The target was limonene-1,2-epoxide hydrolase from Actinomycetota, possibly just one domain of it.

Target sequence: MVVVNSDAGSAPPADAIGIVASFLSALEDNDLAAALDLLAEDAQWINVSLPAVRGRDRIARLLRLLIAARVGFRVHVHHAAAEGGVVLTERTDALGRGRFEHRFWVYGRFEIEDGRITVWRDSFDWLDIVVGLVRAVAGVAMPGVNRRWPGERAVRR

Starting minibinder, 79 residues: MSEERERERIVFFFKNGYRRFATKLIIAVLKEELREAEEISDPEEREKRIKELEEAIEEQRREMRELEEVKEKYLREEQ

Here is the predicted structure of the unmutated complex.
Amino acid sequence: MVVVNSDAGSAPPADAIGIVASFLSALEDNDLAAALDLLAEDAQWINVSLPAVRGRDRIARLLRLLIAARVGFRVHVHHAAAEGGVVLTERTDALGRGRFEHRFWVYGRFEIEDGRITVWRDSFDWLDIVVGLVRAVAGVAMPGVNRRWPGERAVRR
Amino acid sequence: MSEERERERIVFFFKNGYRRFATKLIIAVLKEELREAEEISDPEEREKRIKELEEAIEEQRREMRELEEVKEKYLREEQ
């Protein structure tokens, strides 16, 4: 499969994956200022089947609600690839508070322009979301029932 | 009821509920923006921004009504 590149003057900076990694890391660290600095003013946050969130300011307001609710975010990037101004990621994300941690599998598409994210589009399977939620709830009492977190236990050997 | 039908029912209600919740959050944020727009000093700019936000809120309320209508229709058709 071959992706047709735009001209060389339109190519993303060599660190496009690095920009996305920094953005996700800032969200993990609850460093909202750092995360927002990596978003374009007109950035869009799109989750499959949910209303799109348009604009950096509106995204910031939603992220502040999560922080105020003490909802933590974790991410493990399994794979990332960049072509042109697009970065594709395969991830396991988690949203949690206390002993509760809802872990789910996500494919993300990020569009990068001028060193900033203009589109943050996450796609996931709704059945996986439901199964992960059930395991997260049961995992509060019985941690081994929860979905395994990849990064810390995915090291072979 | 089959296991496949039960899974479809669970996913439908969870997804519909999650969509309604997300819409409520967006409305809350738009209302916050609306309150801030009341403080714009230029009357012409203030009125324009308030109109934009009120229209955005109404669009989200329409989405909410559609999601509630779909849920009610699904319940009526369930055997």
């Amino acid at each position: 499969m071959v992706v047709v590149n735009s001209d060389a003057g339109s190519a993303p900076p060599a660190d496009a994956i690095g920009i996305v990694a920094s953005f996700l890391s800032a969200l993990e660290d609850n460093d909202l200022a750092a995360a927002l600095d990596l978003l374009a003013e007109d950035a869009q946050w799109i989750n499959v089947s949910l209303p799109a969130v348009r604009g950096r300011d509106r995204i910031a307001r939603l992220l502040r609600l999560l922080i105020a609710a003490r909802v933590g975010f974790r991410v493990h990037v399994h794979h990332a690839a960049a072509e042109g101004g697009v970065v594709l990621t395969e991830r396991t994300d988690a949203l949690g508070r206390g002993r509760f941690e809802h872990r789910f599998w996500v494919y993300g598409r990020f569009e990068i322009e001028d060193g900033r994210i203009t589109v943050w589009r996450d796609s996931f399977d709704w059945l996986d979301i439901v199964v992960g939620l059930v395991r997260a709830v049961a995992g509060v009492a019985m941690p081994g029932v929860n979905r395994r977190w990849p990064g810390e236990r995915a090291v072979r050997r | 009821m089959s296991e496949e039908r039960e899974r479809e029912r669970i996913v439908f209600f969870f997804k519909n509920g999650y969509r309604r919740f997300a819409t409520k959050l967006i409305i809350a944020v738009l209302k916050e923006e609306l309150r801030e727009a009341e403080e714009i000093s230029d009357p012409e700019e203030r009125e324009k921004r308030i109109k934009e936000l009120e229209e955005a809120i109404e669009e989200q309320r329409r989405e909410m009504r559609e999601l509630e209508e779909v849920k009610e229709k699904y319940l009526r058709e369930e055997q």

The site spanned a loop from Ser49 to Val53, a helical stretch bearing Arg58, Arg61, Leu62 and Leu65, and a hydrophobic patch of Trp126, Leu127, Ile129, Val130 and Leu133. The binder's first helix ran across all three. All structures and binding outcomes here came from computer prediction, with nothing measured.

Each variant was compared with the template, meaning the best design up to that point. Swaps always refer to the binder and came in pairs, so their individual effects could only be inferred.

## Variant 1: I10V and Q60L

I10V with Q60L ranked far lower than the starting design. Ile10, in the first helix, had only grazed the target's Val130, and Gln60, in the second, had grazed Pro51. The variant could not be placed reliably on the target, a loss those faint contacts did not explain.

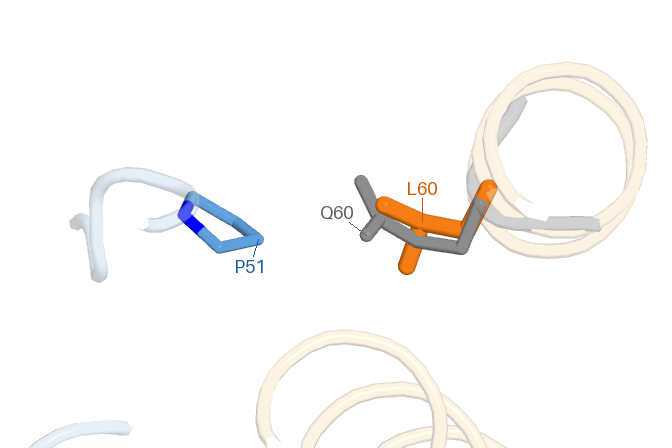
Q60L near target Pro51, overlaid on the template's pose, with the old side chain gray, the new one orange and target residues blue. Throughout, dashed lines are the polar contacts of just the one model drawn; a bond that most other predictions lack is treated as absent in the text.

## Variant 2: F14T and E63R

F14T plus E63R was expected to enhance affinity and became the template. Phe14 had covered the target's Trp126, Ile129, Val130 and Leu133, whereas the smaller Thr14 met only Val130. On the second helix, Arg63 reached target Pro51, where glutamate had made no lasting contact.

Binder Tyr18 traded Leu50 for Ile129, Ala22 gained Pro51, and Ile26 gained Val53. Removing the bulky ring may have let the helix settle differently against the site.

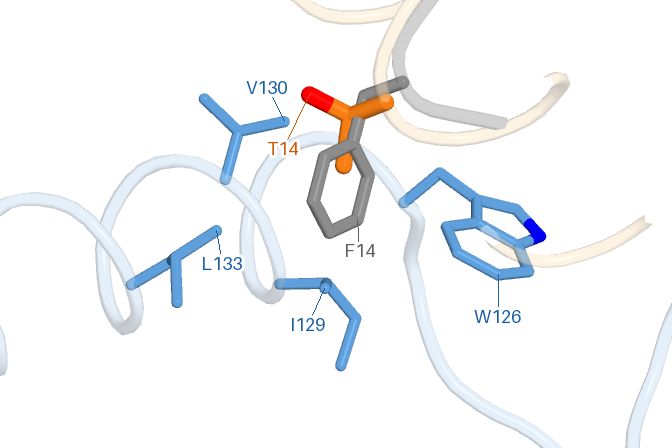
F14T beside target Trp126, Ile129, Val130 and Leu133.

## Variant 3: T23S and E36L

The T23S and E36L pair ranked much lower. Thr23 had merely brushed the target's Pro51, but Glu36 had formed a salt bridge with its Arg61. No dependable binding mode emerged. Leucine cannot pair with a positive charge, making the lost bridge a plausible cause.

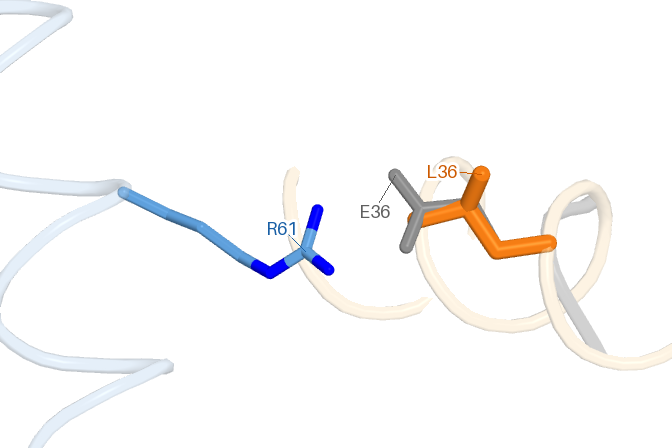
E36L near target Arg61, overlaid on the template's pose.

## Variant 4: V29P and L30M

Combining V29P and L30M was expected to reduce affinity sharply. Val29 had nestled among the target's Arg58, Arg61 and Leu62, with Leu30 also against Arg58. The variant's placement was uncertain. Proline lacks the backbone NH needed for helical hydrogen bonding, so it may have distorted this closely fitted turn.

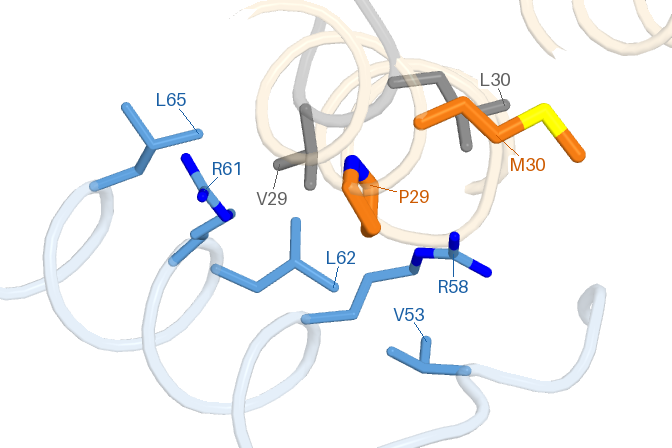
V29P and L30M near target Arg58, Arg61 and Leu62, overlaid on the template's pose.

## Variant 5: K15R and R63V

With K15R and R63V, the ranking was essentially unchanged, and the template stayed. Arg15 kept lysine's contact with the target's Trp126 and added Ser49; both side chains are long, positive and suited to lying along an aromatic ring. Val63 no longer reached Pro51, and binder Ile26 lost Val53. Either these changes offset each other or none mattered much.

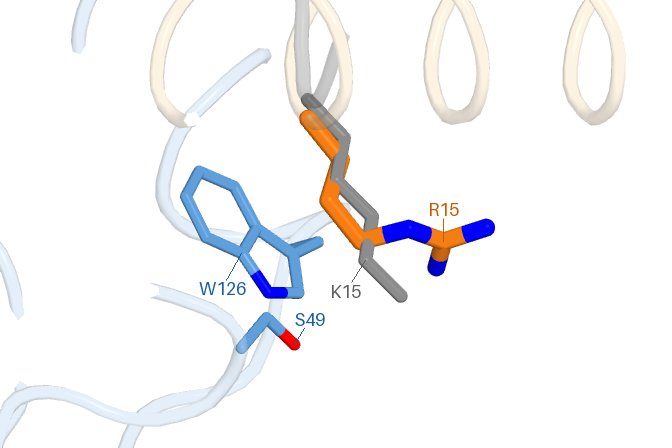
K15R beside target Ser49 and Trp126.

## Variant 6: R19F and T23R

R19F together with T23R ranked far below the template. Arg19 had hydrogen-bonded to the backbone of target Ser49 while resting against Ser49 and Leu50. Phenylalanine cannot make that bond, and arginine at 23 added bulk where threonine had skimmed Pro51. Either might explain why no convincing complex was predicted.

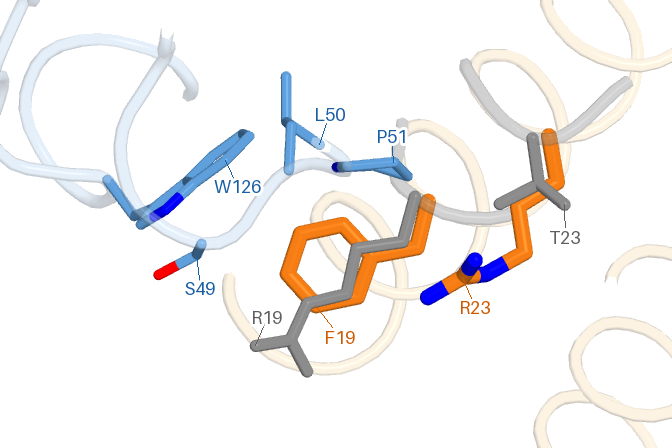
R19F and T23R with target Ser49, Leu50, Pro51 and Trp126.

## Variant 7: E33D and R63H

A large reduction in affinity was expected from E33D with R63H. Glu33 had formed a salt bridge with the target's Arg58 and leaned on Arg61, though close to the like-charged Asp57. Asp33 bridged to both arginines, while His63 retained only a trace of arginine's contact with Pro51. The shorter acid had less chain to lay against Arg61, but the contacts did not account for so large a drop.

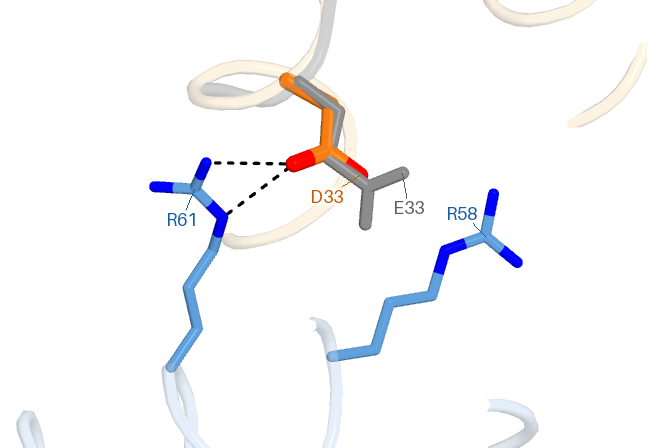
E33D beside target Arg58 and Arg61.

## Variant 8: A22D and E33R

The variant carrying A22D and E33R ranked much lower. Ala22 had fitted against the target's Leu50 and Pro51, a nonpolar spot poorly suited to aspartate. Arginine at 33 replaced the acidic partner of target Arg58 with a like charge. The prediction settled on no clear arrangement, and both swaps were reasonable suspects.

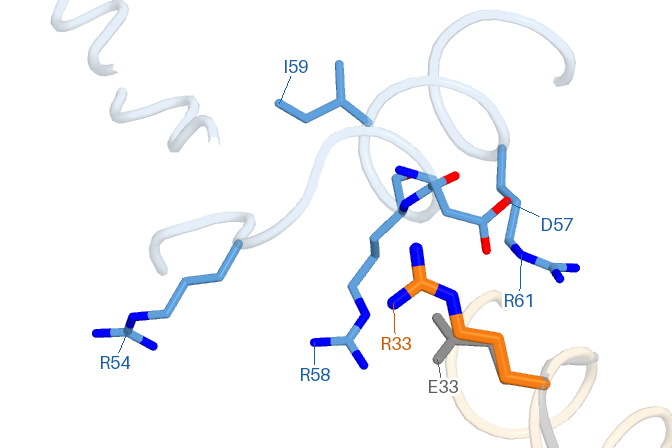
E33R near target Asp57, Arg58 and Arg61, overlaid on the template's pose.

## Variant 9: I26W and E32M

I26W and E32M were expected to reduce affinity greatly. Ile26 had sat against the target's Pro51 and Val53, and Glu32 had lain along Arg61 in a salt bridge. The new binder had no trustworthy position. Tryptophan may have been too large beside the loop, and methionine could not replace the charge.

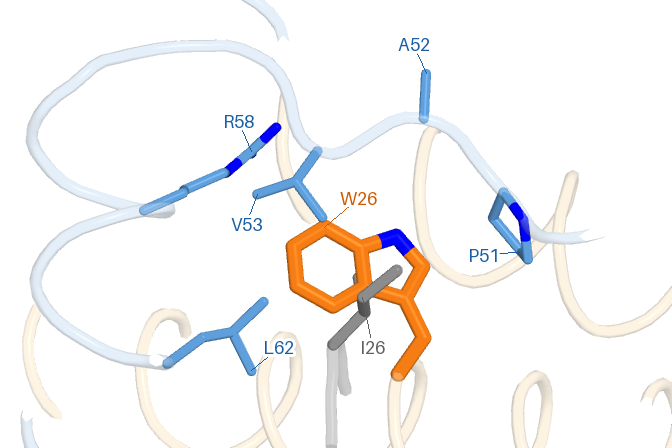
I26W with target Pro51, Ala52, Val53, Arg58 and Leu62.

## Variant 10: K15F and A22Y

Pairing K15F with A22Y ranked lower. Phe15 kept the contact with target Trp126 and added Ser49, while Tyr22 kept Leu50 and Pro51 and hydrogen-bonded to the Pro51 backbone. However, binder Val11 lost Leu127, and Arg19 lost both its hydrogen bond and its packing with Ser49. The rings apparently made their contacts at their neighbors' expense.

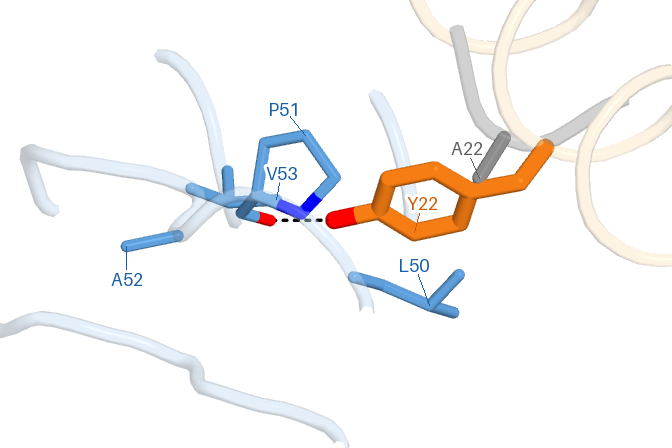
A22Y beside target Leu50, Pro51, Ala52 and Val53.

## Variant 11: L25M and E36L

L25M alongside E36L ranked far lower. Leu25 had made only glancing contact with the target's Leu62 and Leu65, and methionine kept it hydrophobic, yet the complex was not modelled with confidence. This repeat of E36L with a different companion strengthened the suspicion that Glu36's bridge to target Arg61 mattered.

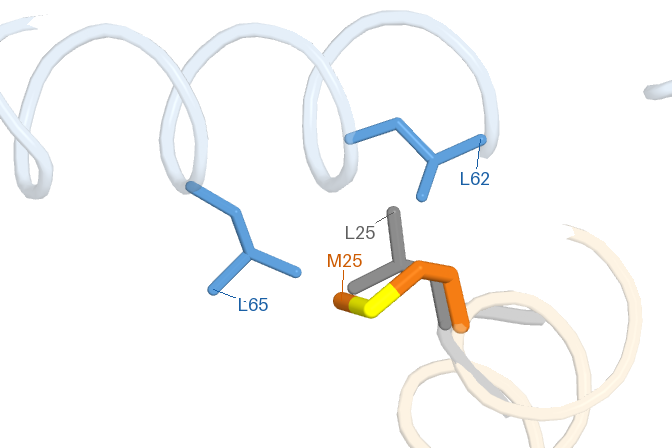
L25M near target Leu62 and Leu65, overlaid on the template's pose.

## Variant 12: V29A and E32L

Affinity was expected to fall steeply with V29A and E32L. Alanine offered less than valine to fill the space by the target's Arg58, Arg61 and Leu62, and leucine removed Glu32's charge pairing with Arg61. No reliable docking remained, perhaps because both swaps undercut the same part of the interface.

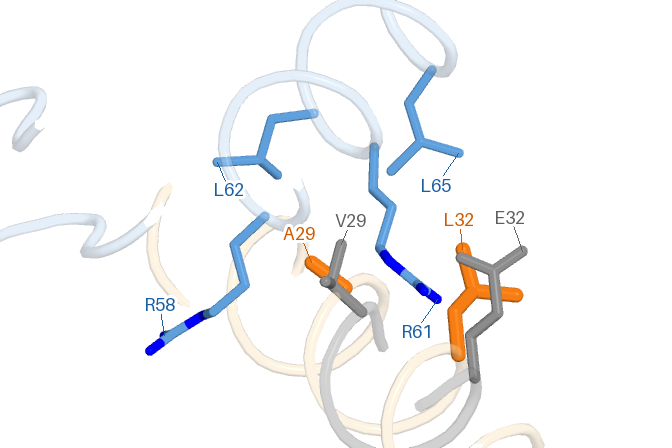
V29A and E32L with target Arg58, Arg61, Leu62 and Leu65.

## Variant 13: A22P and E33Q

A22P plus E33Q ranked well below the template, by a large margin. Proline risked kinking the helix where Ala22 had met the target's Leu50 and Pro51. Glutamine preserved the length of Glu33 but not the charge that paired with target Arg58. With the binder's position left unresolved, neither explanation could be singled out.

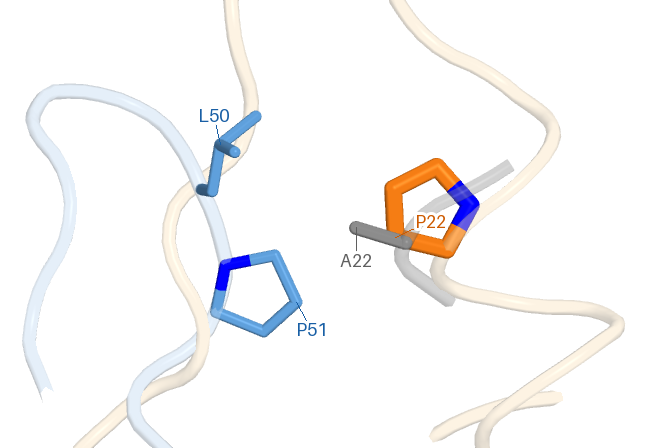
A22P near target Leu50 and Pro51, overlaid on the template's pose.

## Variant 14: L25V and E33D

L25V with E33D was expected to reduce affinity severely. Valine shortened a side chain that had just reached the target's Leu62 and Leu65, and it favors helices less than leucine. Aspartate again shortened the acid facing Arg58, this time with no credible complex. Both E33D variants fared badly, suggesting that charge alone was not enough at 33.

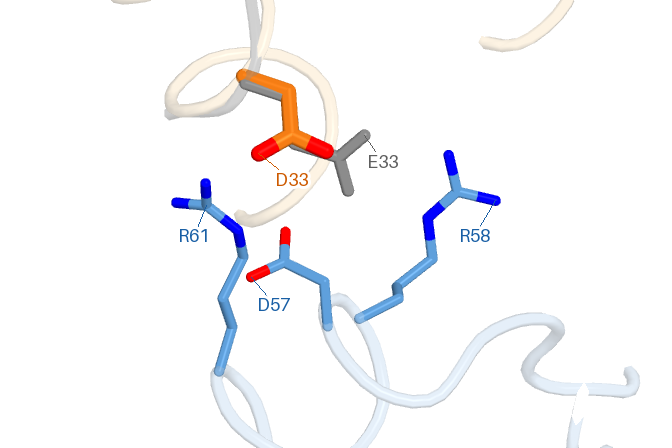
E33D near target Asp57, Arg58 and Arg61, overlaid on the template's pose.

## Variant 15: K15Y and R19F

The K15Y and R19F combination ranked much lower. The binder adopted a different pose: Tyr15 met the target's Trp45 and Leu66 and hydrogen-bonded to Asn47, where lysine had lain on Trp126. Phe19 met Val71 and Leu95, where arginine had held Ser49 and Leu50. As in variant 6, losing Arg19's hydrogen bond may have helped unseat the helix.

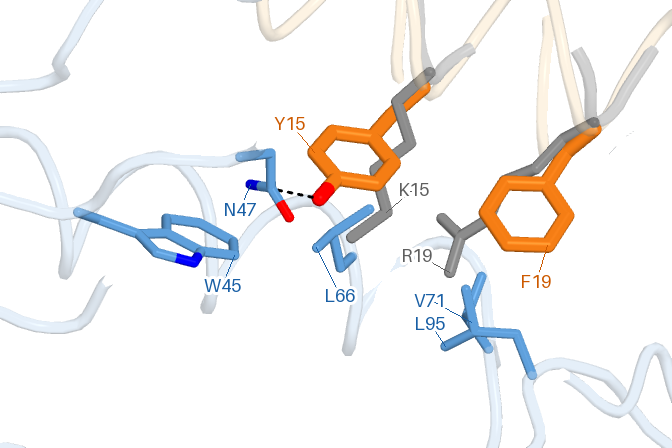
R19F and K15Y with target Trp45, Asn47, Leu66, Val71 and Leu95, the template overlaid on the variant's pose.

## Variant 16: I10A and A28K

I10A and A28K ranked higher and were carried into the template, joining F14T and E63R. Ala10 only skimmed target Val130, which Ile10 had pressed against in the template. Lys28 reached target Leu65, where alanine had made no consistent contact, while binder Ile26 lost Val53 and Glu32 kept only its salt bridge to Arg61.

Lysine can lay its hydrocarbon stem against a leucine and leave its charge in water, which may have helped. So may alanine's strong preference for helices.

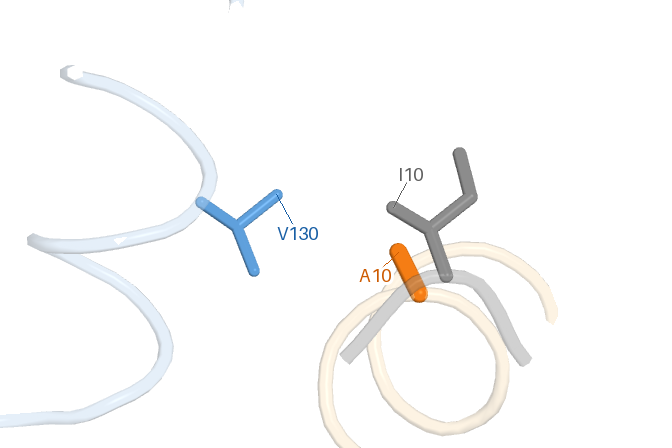
I10A beside target Val130.

## Variant 17: K15L and V29Y

Introducing K15L and V29Y was expected to reduce affinity heavily. Leucine removed the long, charged side chain lying on target Trp126, and tyrosine put a large ring where valine had fitted among Arg58, Arg61 and Leu62. The binder found no well-defined position. Given the proline and alanine results, position 29 seemed to need something close to valine's shape.

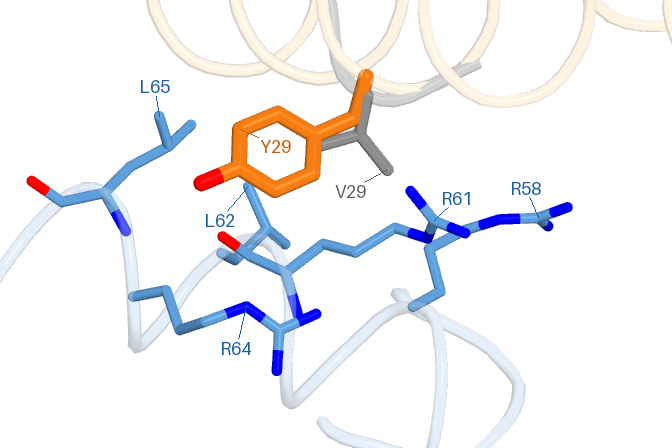
V29Y near target Arg58, Arg61, Leu62 and Leu65, overlaid on the template's pose.

## Variant 18: Y18F and E36D

Y18F with E36D ranked about level with the template and was not kept. Phe18 retained tyrosine's contacts with the target's Trp126 and Ile129 but lost Leu133, so the hydroxyl appeared dispensable. Asp36 preserved the salt bridge to target Arg61. Set beside the E36L results, this suggested that charge mattered more than length at 36.

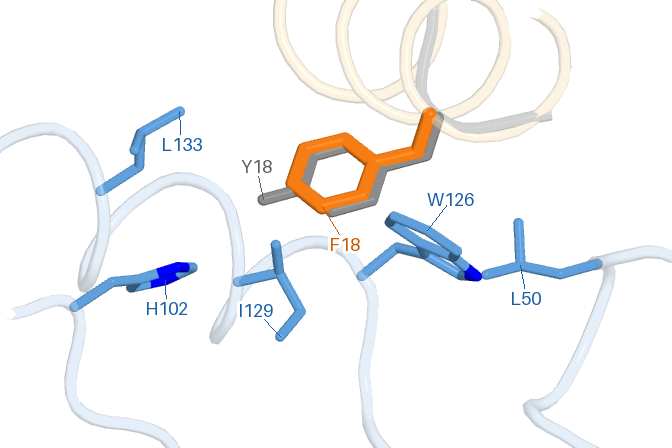
Y18F with target Leu50, His102, Trp126, Ile129 and Leu133.

## What the predictions favored

The best design was variant 16, carrying I10A, F14T, A28K and E63R. It ranked higher than the start, and its interface was predicted with confidence.

Final sequence: MSEERERERAVFFTKNGYRRFATKLIIKVLKEELREAEEISDPEEREKRIKELEEAIEEQRRRMRELEEVKEKYLREEQ

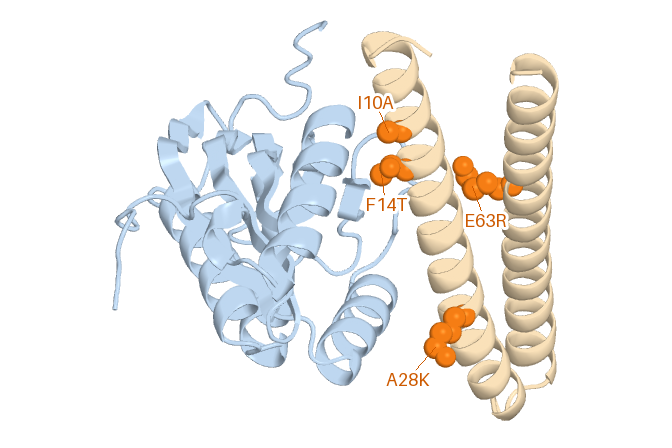
The whole final complex, with the target pale blue, the binder pale orange and side chains that differ from the start as orange spheres.

At the target's hydrophobic patch, the predictions favored an aromatic ring at binder position 18 and a long, positive side chain at 15, with Arg7 and Val11 covering target Leu127. Small residues at 10 and 14 were part of the gains, although neither was tested alone.

Along the target loop, they favored binder Arg19 for its hydrogen bond to the Ser49 backbone, a small Ala22 against Leu50 and Pro51, and Ile26 against Pro51. Binder Arg63 also reached Pro51, but that contact did not appear essential.

Around the target's Arg58 and Arg61, they favored a compact Val29 and a row of acids: glutamate at binder positions 32 and 33, and glutamate or aspartate at 36. Binder Lys28 extended this face to target Leu65.

Judging from the paired swaps, the changes to avoid were neutralizing or reversing those acids, shortening Glu33, putting proline in the first helix, resizing Val29, burying a charge at 22, and placing bulky rings at 15, 19, 22 or 26.